# Side-chain swaps in a minibinder against a Salibacterium gp18 domain protein

The target was the cyanophage baseplate Pam3 plug gp18 domain-containing protein from Salibacterium.

Target sequence: MAYLPFFRDQVPFSYEIELAGATFELEYHYNSKHDYYTVDLRRNGEILAAGQKIVYGKPLFDDYVNEDFPEVTIVPRDPSGNNTEVNRETLGQTVFLMIEDGEGDA

Starting minibinder sequence: SIFFKLRAENITPDFAFDMLEQVFGNLGPLSEKSKRSIVEIMKKNLSREEIIKVIDRAIKLFEKEGNEEGIRDAKRLMRIFEEESQ

Structure prediction before any mutation:
Amino acid sequence: MAYLPFFRDQVPFSYEIELAGATFELEYHYNSKHDYYTVDLRRNGEILAAGQKIVYGKPLFDDYVNEDFPEVTIVPRDPSGNNTEVNRETLGQTVFLMIEDGEGDA
Amino acid sequence: SIFFKLRAENITPDFAFDMLEQVFGNLGPLSEKSKRSIVEIMKKNLSREEIIKVIDRAIKLFEKEGNEEGIRDAKRLMRIFEEESQ
């Protein structure tokens, strides 16, 4: 059961990671006024998506139709099914950025 | 093997352990370049004694979990650190 690394106490932070054979940079931020996280996606230093809100059950970057984006599905999920929100009390604790290889029951 | 390179500041021993657990525990085998980048960020933020304790803690965790790939990655990380410290 694979998920993206997320370090809740280090936000804002970023890392480079290989997804589906290509390297991307993910940068995480927290909005304290409205209690949510965002992610920026870069490839080769170029911004592909910025300020993308991390929403429970919604695949990251699902609004984009471009082969430059990672060819994987990443969905915030609670494996237990008990939590349905992404906020500072859940992301990285009970809700994880689950990686799917384009295969699944959905 | 998987490429991973963290860009964070003010890394504590507890954060470093959390990073090793998540990265070696949840991703596939990391590339040599990735392991070297992890050693580099640990050396910039932690003492030699802290680094050794963090990596050993991760090895023991993966041994308890039976995570063979995690063990290999963490042991290789220790080897890289020892070589660069000589």

All structures and binding effects described here were predicted by computation, and none was measured.

## Step 1: D18N and Q22I

Together, D18N and Q22I in the binder's first helix were predicted to leave the complex about as stable as the starting design, which remained the baseline. Ile22 lost the glutamine's hydrogen bond to the target's Phe6 backbone but lay against Pro5 as well as Phe7, perhaps an even trade. Binder residue 18 only grazed target Phe7 in either form.

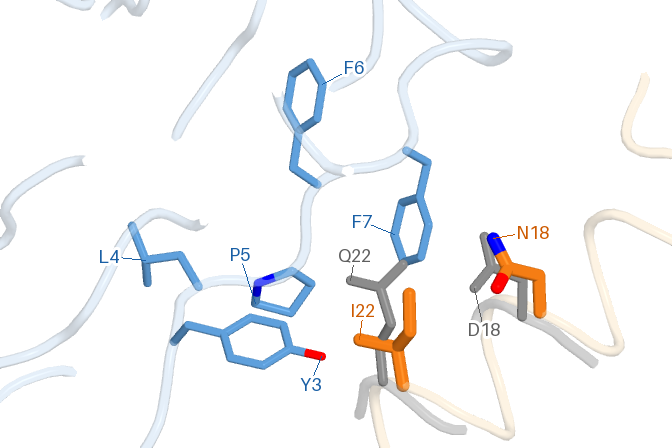
D18N and Q22I beside target Tyr3 through Phe7, with old side chains gray, new ones orange and target residues blue. Throughout, dashed lines are the polar contacts of just the one model drawn; a bond that most other predictions lack is treated as absent in the text.

## Step 2: K5R

K5R, in the binder's first strand, had little predicted effect on stability. Arg5 kept the main-chain hydrogen bond to target Glu16 and added packing and a salt bridge with it. The cost of desolvating the charges may have offset their attraction.

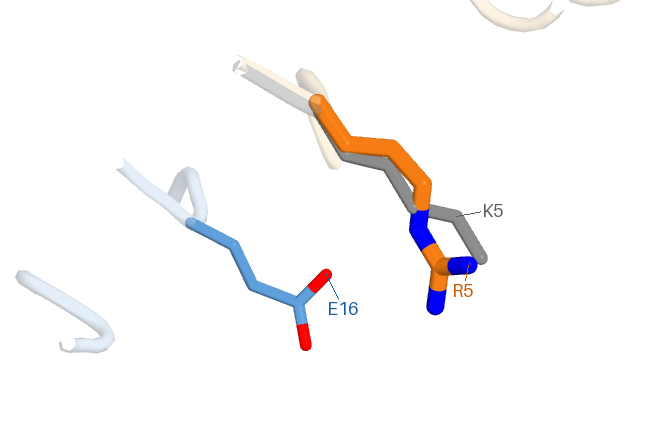
K5R beside target Glu16.

## Step 3: F4L

The strand swap F4L was predicted to destabilize the complex. Phe4 had spanned target Pro5, Tyr15 and Ile17, whereas the smaller leucine missed Pro5. New contacts from binder Leu6 to target Phe13 and Tyr15 apparently did not compensate.

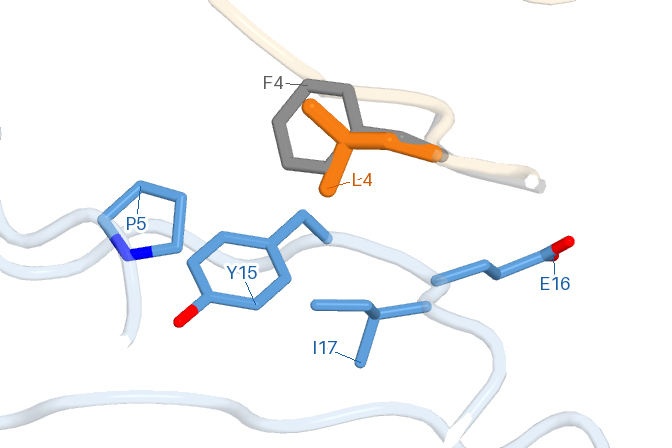
F4L among target Pro5, Tyr15 and Ile17.

## Step 4: L27F

With L27F, in a binder loop, predicted stability was essentially unchanged. Phe27 retained the leucine's contacts with target Pro5 and Ile17 and also reached Ile99, suggesting room for a ring but little reward for it.

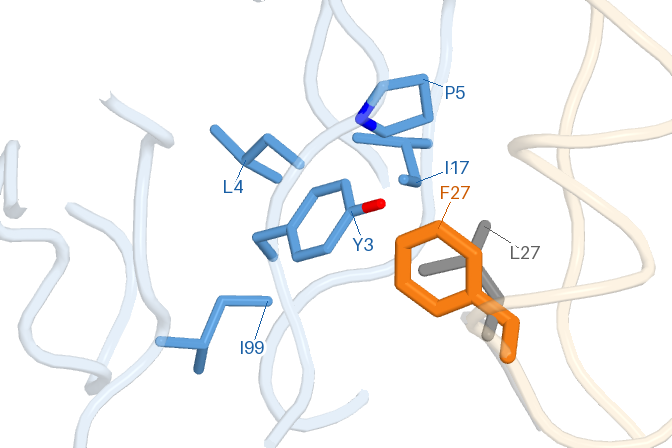
L27F near target Pro5, Ile17 and Ile99.

## Step 5: F4M

F4M was predicted to destabilize the complex. Methionine touched target Pro5 and Tyr15 but gave up Ile17, although binder Leu6 and Asp18 gained contacts. Like leucine, it covered only part of the hydrophobic patch, which probably suited a broad, rigid ring better.

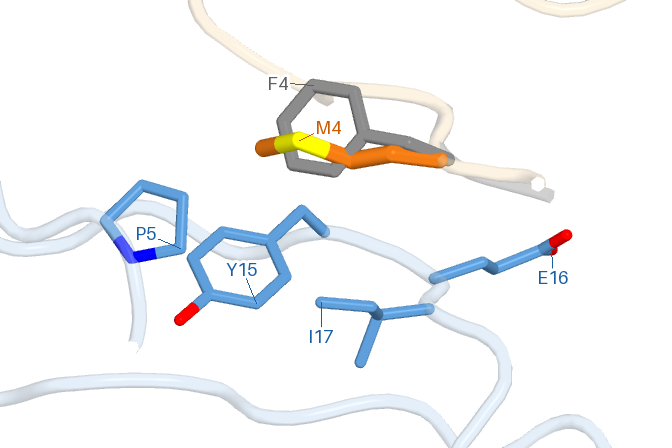
F4M among target Pro5, Tyr15 and Ile17.

## Step 6: F3T and F4Y

Combining F3T with F4Y lowered the predicted stability of the complex. Thr3, just before the binder's strand, kept the backbone hydrogen bonds to target Glu18 but no longer rested on Glu16 and Thr23. Binder Tyr4 held only target Tyr15 and, amid gains elsewhere, binder Leu6 left target Phe7. Either the smaller threonine or a hydroxyl in a nonpolar patch could have been responsible.

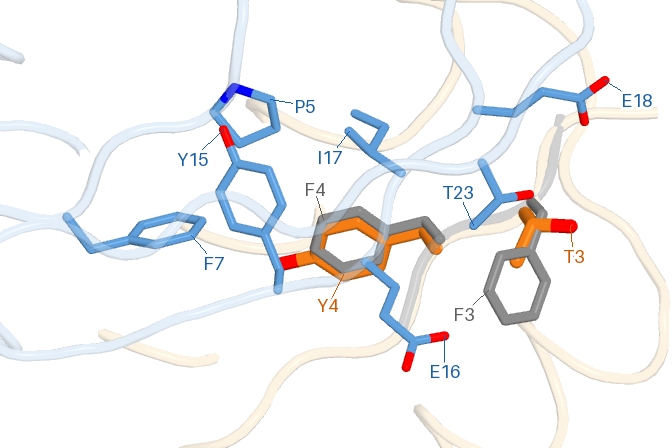
F3T and F4Y with target Pro5, Tyr15 through Glu18, and Thr23.

## Step 7: S1L

At the binder's N-terminus, S1L was predicted to destabilize the complex. Serine and leucine both made only marginal contact with target Glu18, so the contacts offered no explanation.

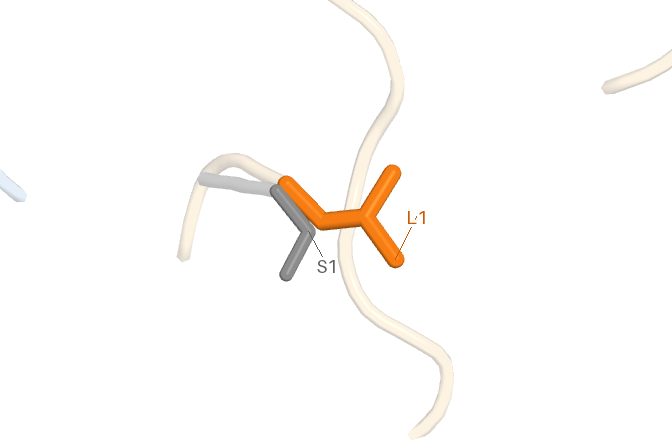
S1L, with no target residue near enough to draw.

## Step 8: F4M and M19R

The pair F4M and M19R was predicted to destabilize the complex severely. The binder could not be placed reliably, leaving its new contacts unknown. Met19, in its first helix, had rested against target Phe7. Because F4M alone cost less, the further loss plausibly came from putting a charge at this hydrophobic contact.

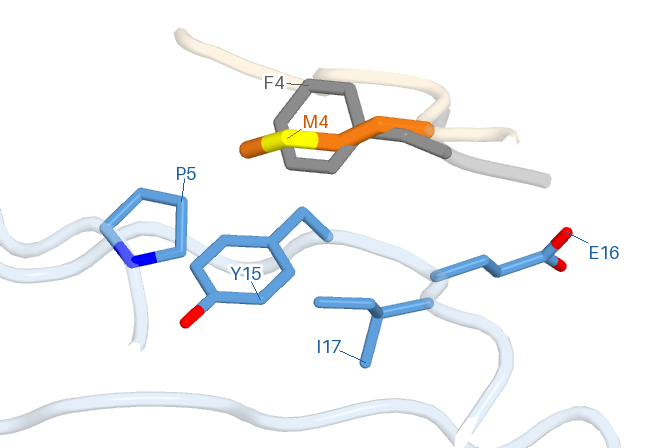
The F4M site with target Pro5, Tyr15 and Ile17.

## Step 9: F15M

In the binder's first helix, F15M was predicted to stabilize the complex, and this design became the baseline. Met15 met target Phe7 and Gln10, as phenylalanine had. Nearby, binder Phe4 gained contact with target Phe7, and binder Leu6 with target Phe13. The slimmer, flexible side chain may have let the strand settle more closely.

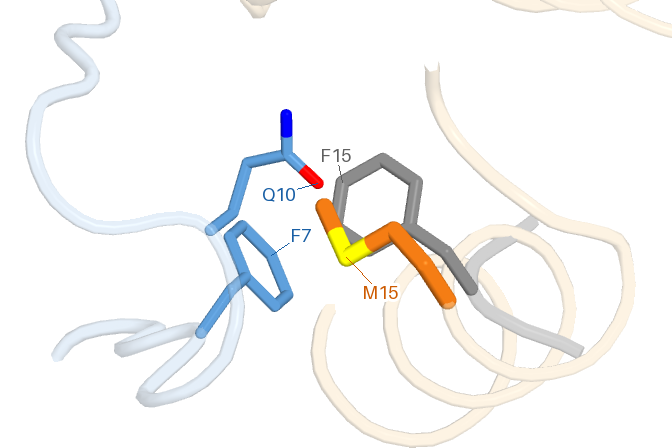
F15M beside target Phe7 and Gln10.

## Step 10: L6F and M15F

L6F with the reversion M15F was predicted to destabilize the complex strongly. The binder's Phe6 added target Tyr15 to the leucine's partners, Phe7 and Phe13, and binder residue 15 kept its contacts, but binder Phe4 lost target Phe7. Two added rings may have crowded this region, although their shares of the loss were not separated.

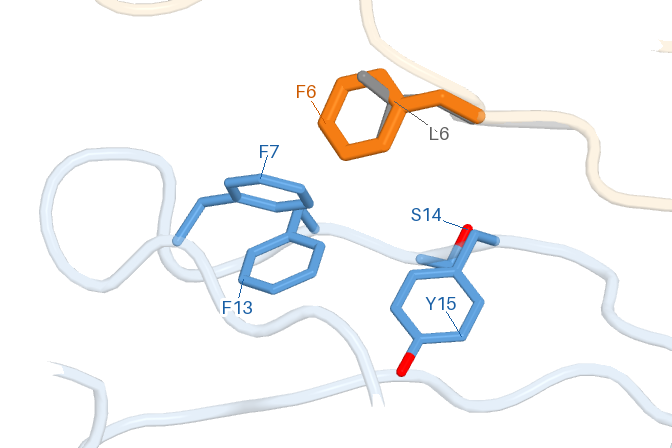
L6F near target Phe7, Phe13 and Tyr15.

## Step 11: L6W

The single swap L6W reduced the complex's predicted stability. Trp6 hydrogen-bonded to target Gln10 but abandoned Phe7 and Phe13, and binder Met15 also parted from target Phe7. Together with the previous step, this suggested that aromatic bulk fitted here less well than leucine.

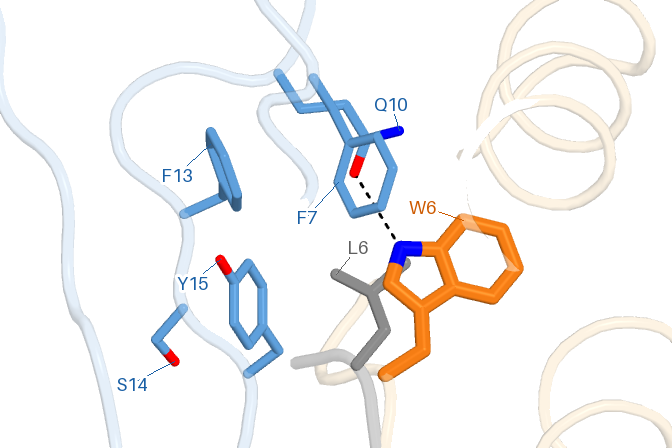
L6W near target Phe7, Gln10 and Phe13.

## Step 12: F4Y and L27W

For F4Y with L27W, a large destabilization was predicted. Trp27 added packing against target Leu4 and Ile99 and a hydrogen bond to the target's Tyr3 backbone. However, binder Tyr4 again held only target Tyr15, and binder Phe3 lost its hydrogen bonds to target Glu18 and its contact with Thr23. Either swap, or both, may have displaced the start of the strand.

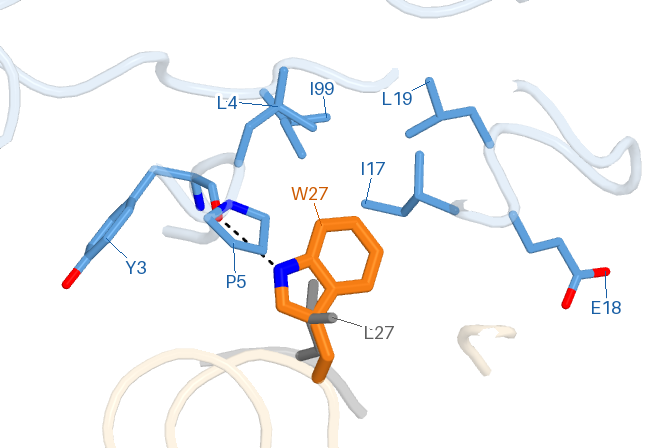
L27W among target Tyr3, Leu4, Pro5, Ile17 and Ile99.

## Step 13: F3M and Q22D

F3M and Q22D together were predicted to destabilize the complex greatly. Met3 reproduced the phenylalanine's contacts. Asp22 hydrogen-bonded to target Tyr3 but lost the Phe6 backbone bond and Phe7 packing, and binder Phe4 also left target Phe7. A short carboxylate beside this nonpolar surface was the likelier cause, though neither swap was tested alone.

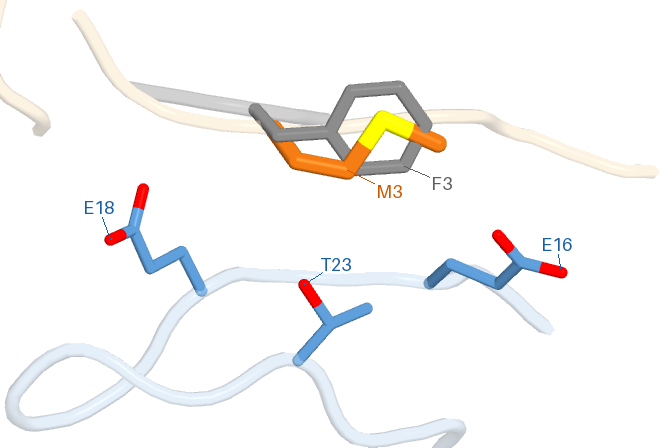
F3M beside target Glu16, Glu18 and Thr23.

## Step 14: M15F and D18E

Pairing M15F with D18E was predicted to destabilize the complex. The binder's Glu18 reached target Phe7 and its residue 15 kept the same partners, but the strand contacts gained in step 9 disappeared. This fitted a preference for Met15, without excluding a cost from the glutamate.

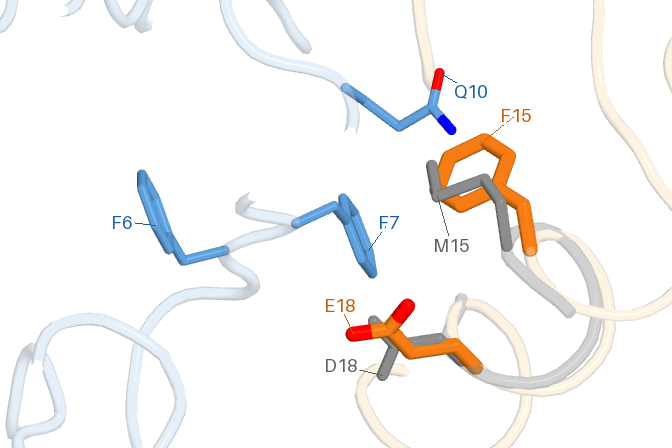
M15F and D18E near target Phe6, Phe7 and Gln10.

## Step 15: R7H and E21V

R7H and E21V were jointly predicted to stabilize the complex, and both joined Met15 in the baseline. In the binder's strand, His7 kept the main-chain bond to target Ser14, exchanged the Glu16 salt bridge for a hydrogen bond, and added packing against Ser14 and Tyr15. Binder residue 21 had no persistent target contact before or after. The compact imidazole may have fitted better, but an indirect effect of Val21 through the helix remained possible.

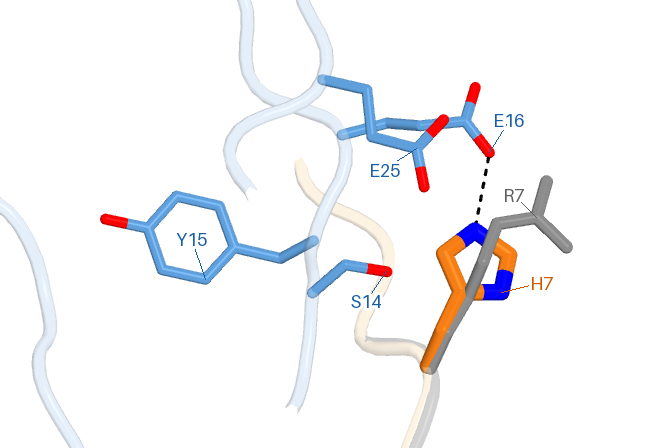
R7H alongside target Ser14, Tyr15, Glu16 and Glu25.

## Step 16: F3Y

F3Y was predicted to be roughly neutral and was not retained. The tyrosine preserved the phenylalanine's contacts and added a hydrogen bond to target Glu16, which may merely have replaced one with water.

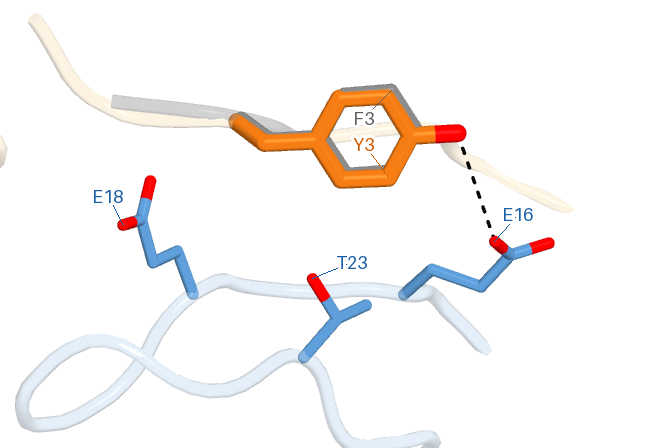
F3Y beside target Glu16, Glu18 and Thr23.

## Step 17: V23L and L27M

V23L with L27M left predicted stability near that of the baseline, which was kept. Leu23, in the binder's helix, stayed against target Pro5. Met27 retained target Ile17 but exchanged Pro5 for Met1, and binder Asn26 gained a hydrogen bond to the target's Ala2 backbone. This region appeared tolerant of similar hydrophobic residues.

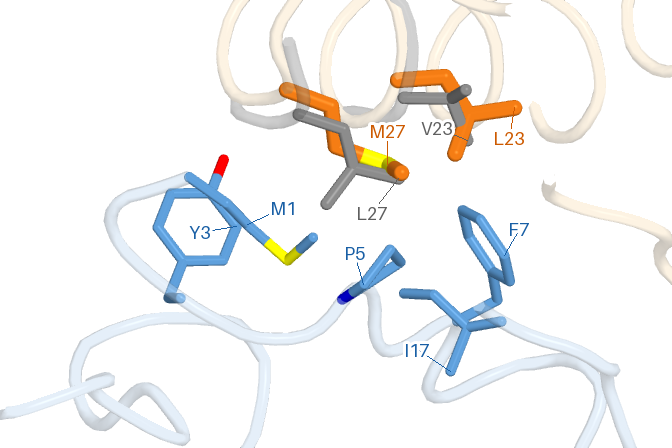
V23L and L27M near target Met1, Pro5 and Ile17.

## Step 18: S1L

Repeated on the current baseline, S1L was predicted to destabilize the complex sharply. Both residues again only brushed target Glu18, leaving this larger penalty unexplained.

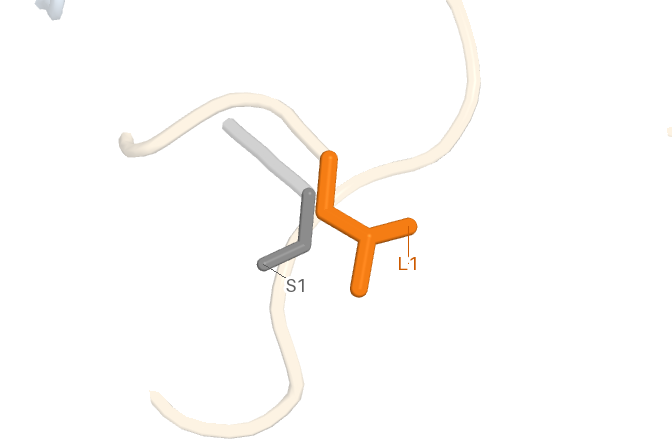
S1L, with no target residue within drawing distance.

## The design with R7H, F15M and E21V

The best design came from step 15. It was predicted to form a far more stable complex than the starting design, and its interface was modelled with confidence.

Final sequence: SIFFKLHAENITPDMAFDMLVQVFGNLGPLSEKSKRSIVEIMKKNLSREEIIKVIDRAIKLFEKEGNEEGIRDAKRLMRIFEEESQ

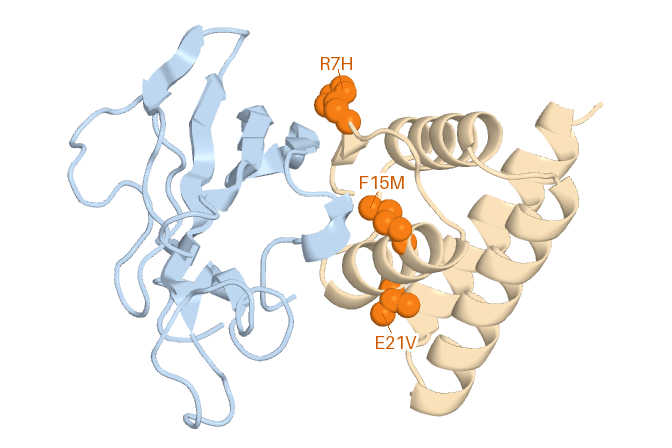
The final complex, with the target pale blue, the binder pale orange, and the R7H, F15M and E21V side chains as orange spheres.

## What the predictions favored

The predictions favored a binder whose residues 3, 5 and 7 formed backbone hydrogen bonds with target Glu18, Glu16 and Ser14, respectively. Along this binder segment, position 3 accepted phenylalanine or tyrosine. Position 4 preferred phenylalanine, spanning target Pro5, Tyr15 and Ile17, and position 6 preferred leucine, against target Phe7 and Phe13. Histidine was favored at position 7, although it was tested only with Val21.

On the binder's helix, the preferred design placed Met15 and Met19 against target Phe7, with an uncharged residue at position 22 and Asn26 against target Tyr3. Binder positions 23 and 27, near target Pro5, accepted more than one hydrophobic side chain.

The predictions argued against replacing binder Phe4, against aromatic residues at positions 6 and 15, and against leucine at position 1. Paired swaps also suggested avoiding Arg19 and Asp22 in the binder. An extra salt bridge, hydrogen bond or hydrophobic contact did not by itself ensure a more stable modelled complex.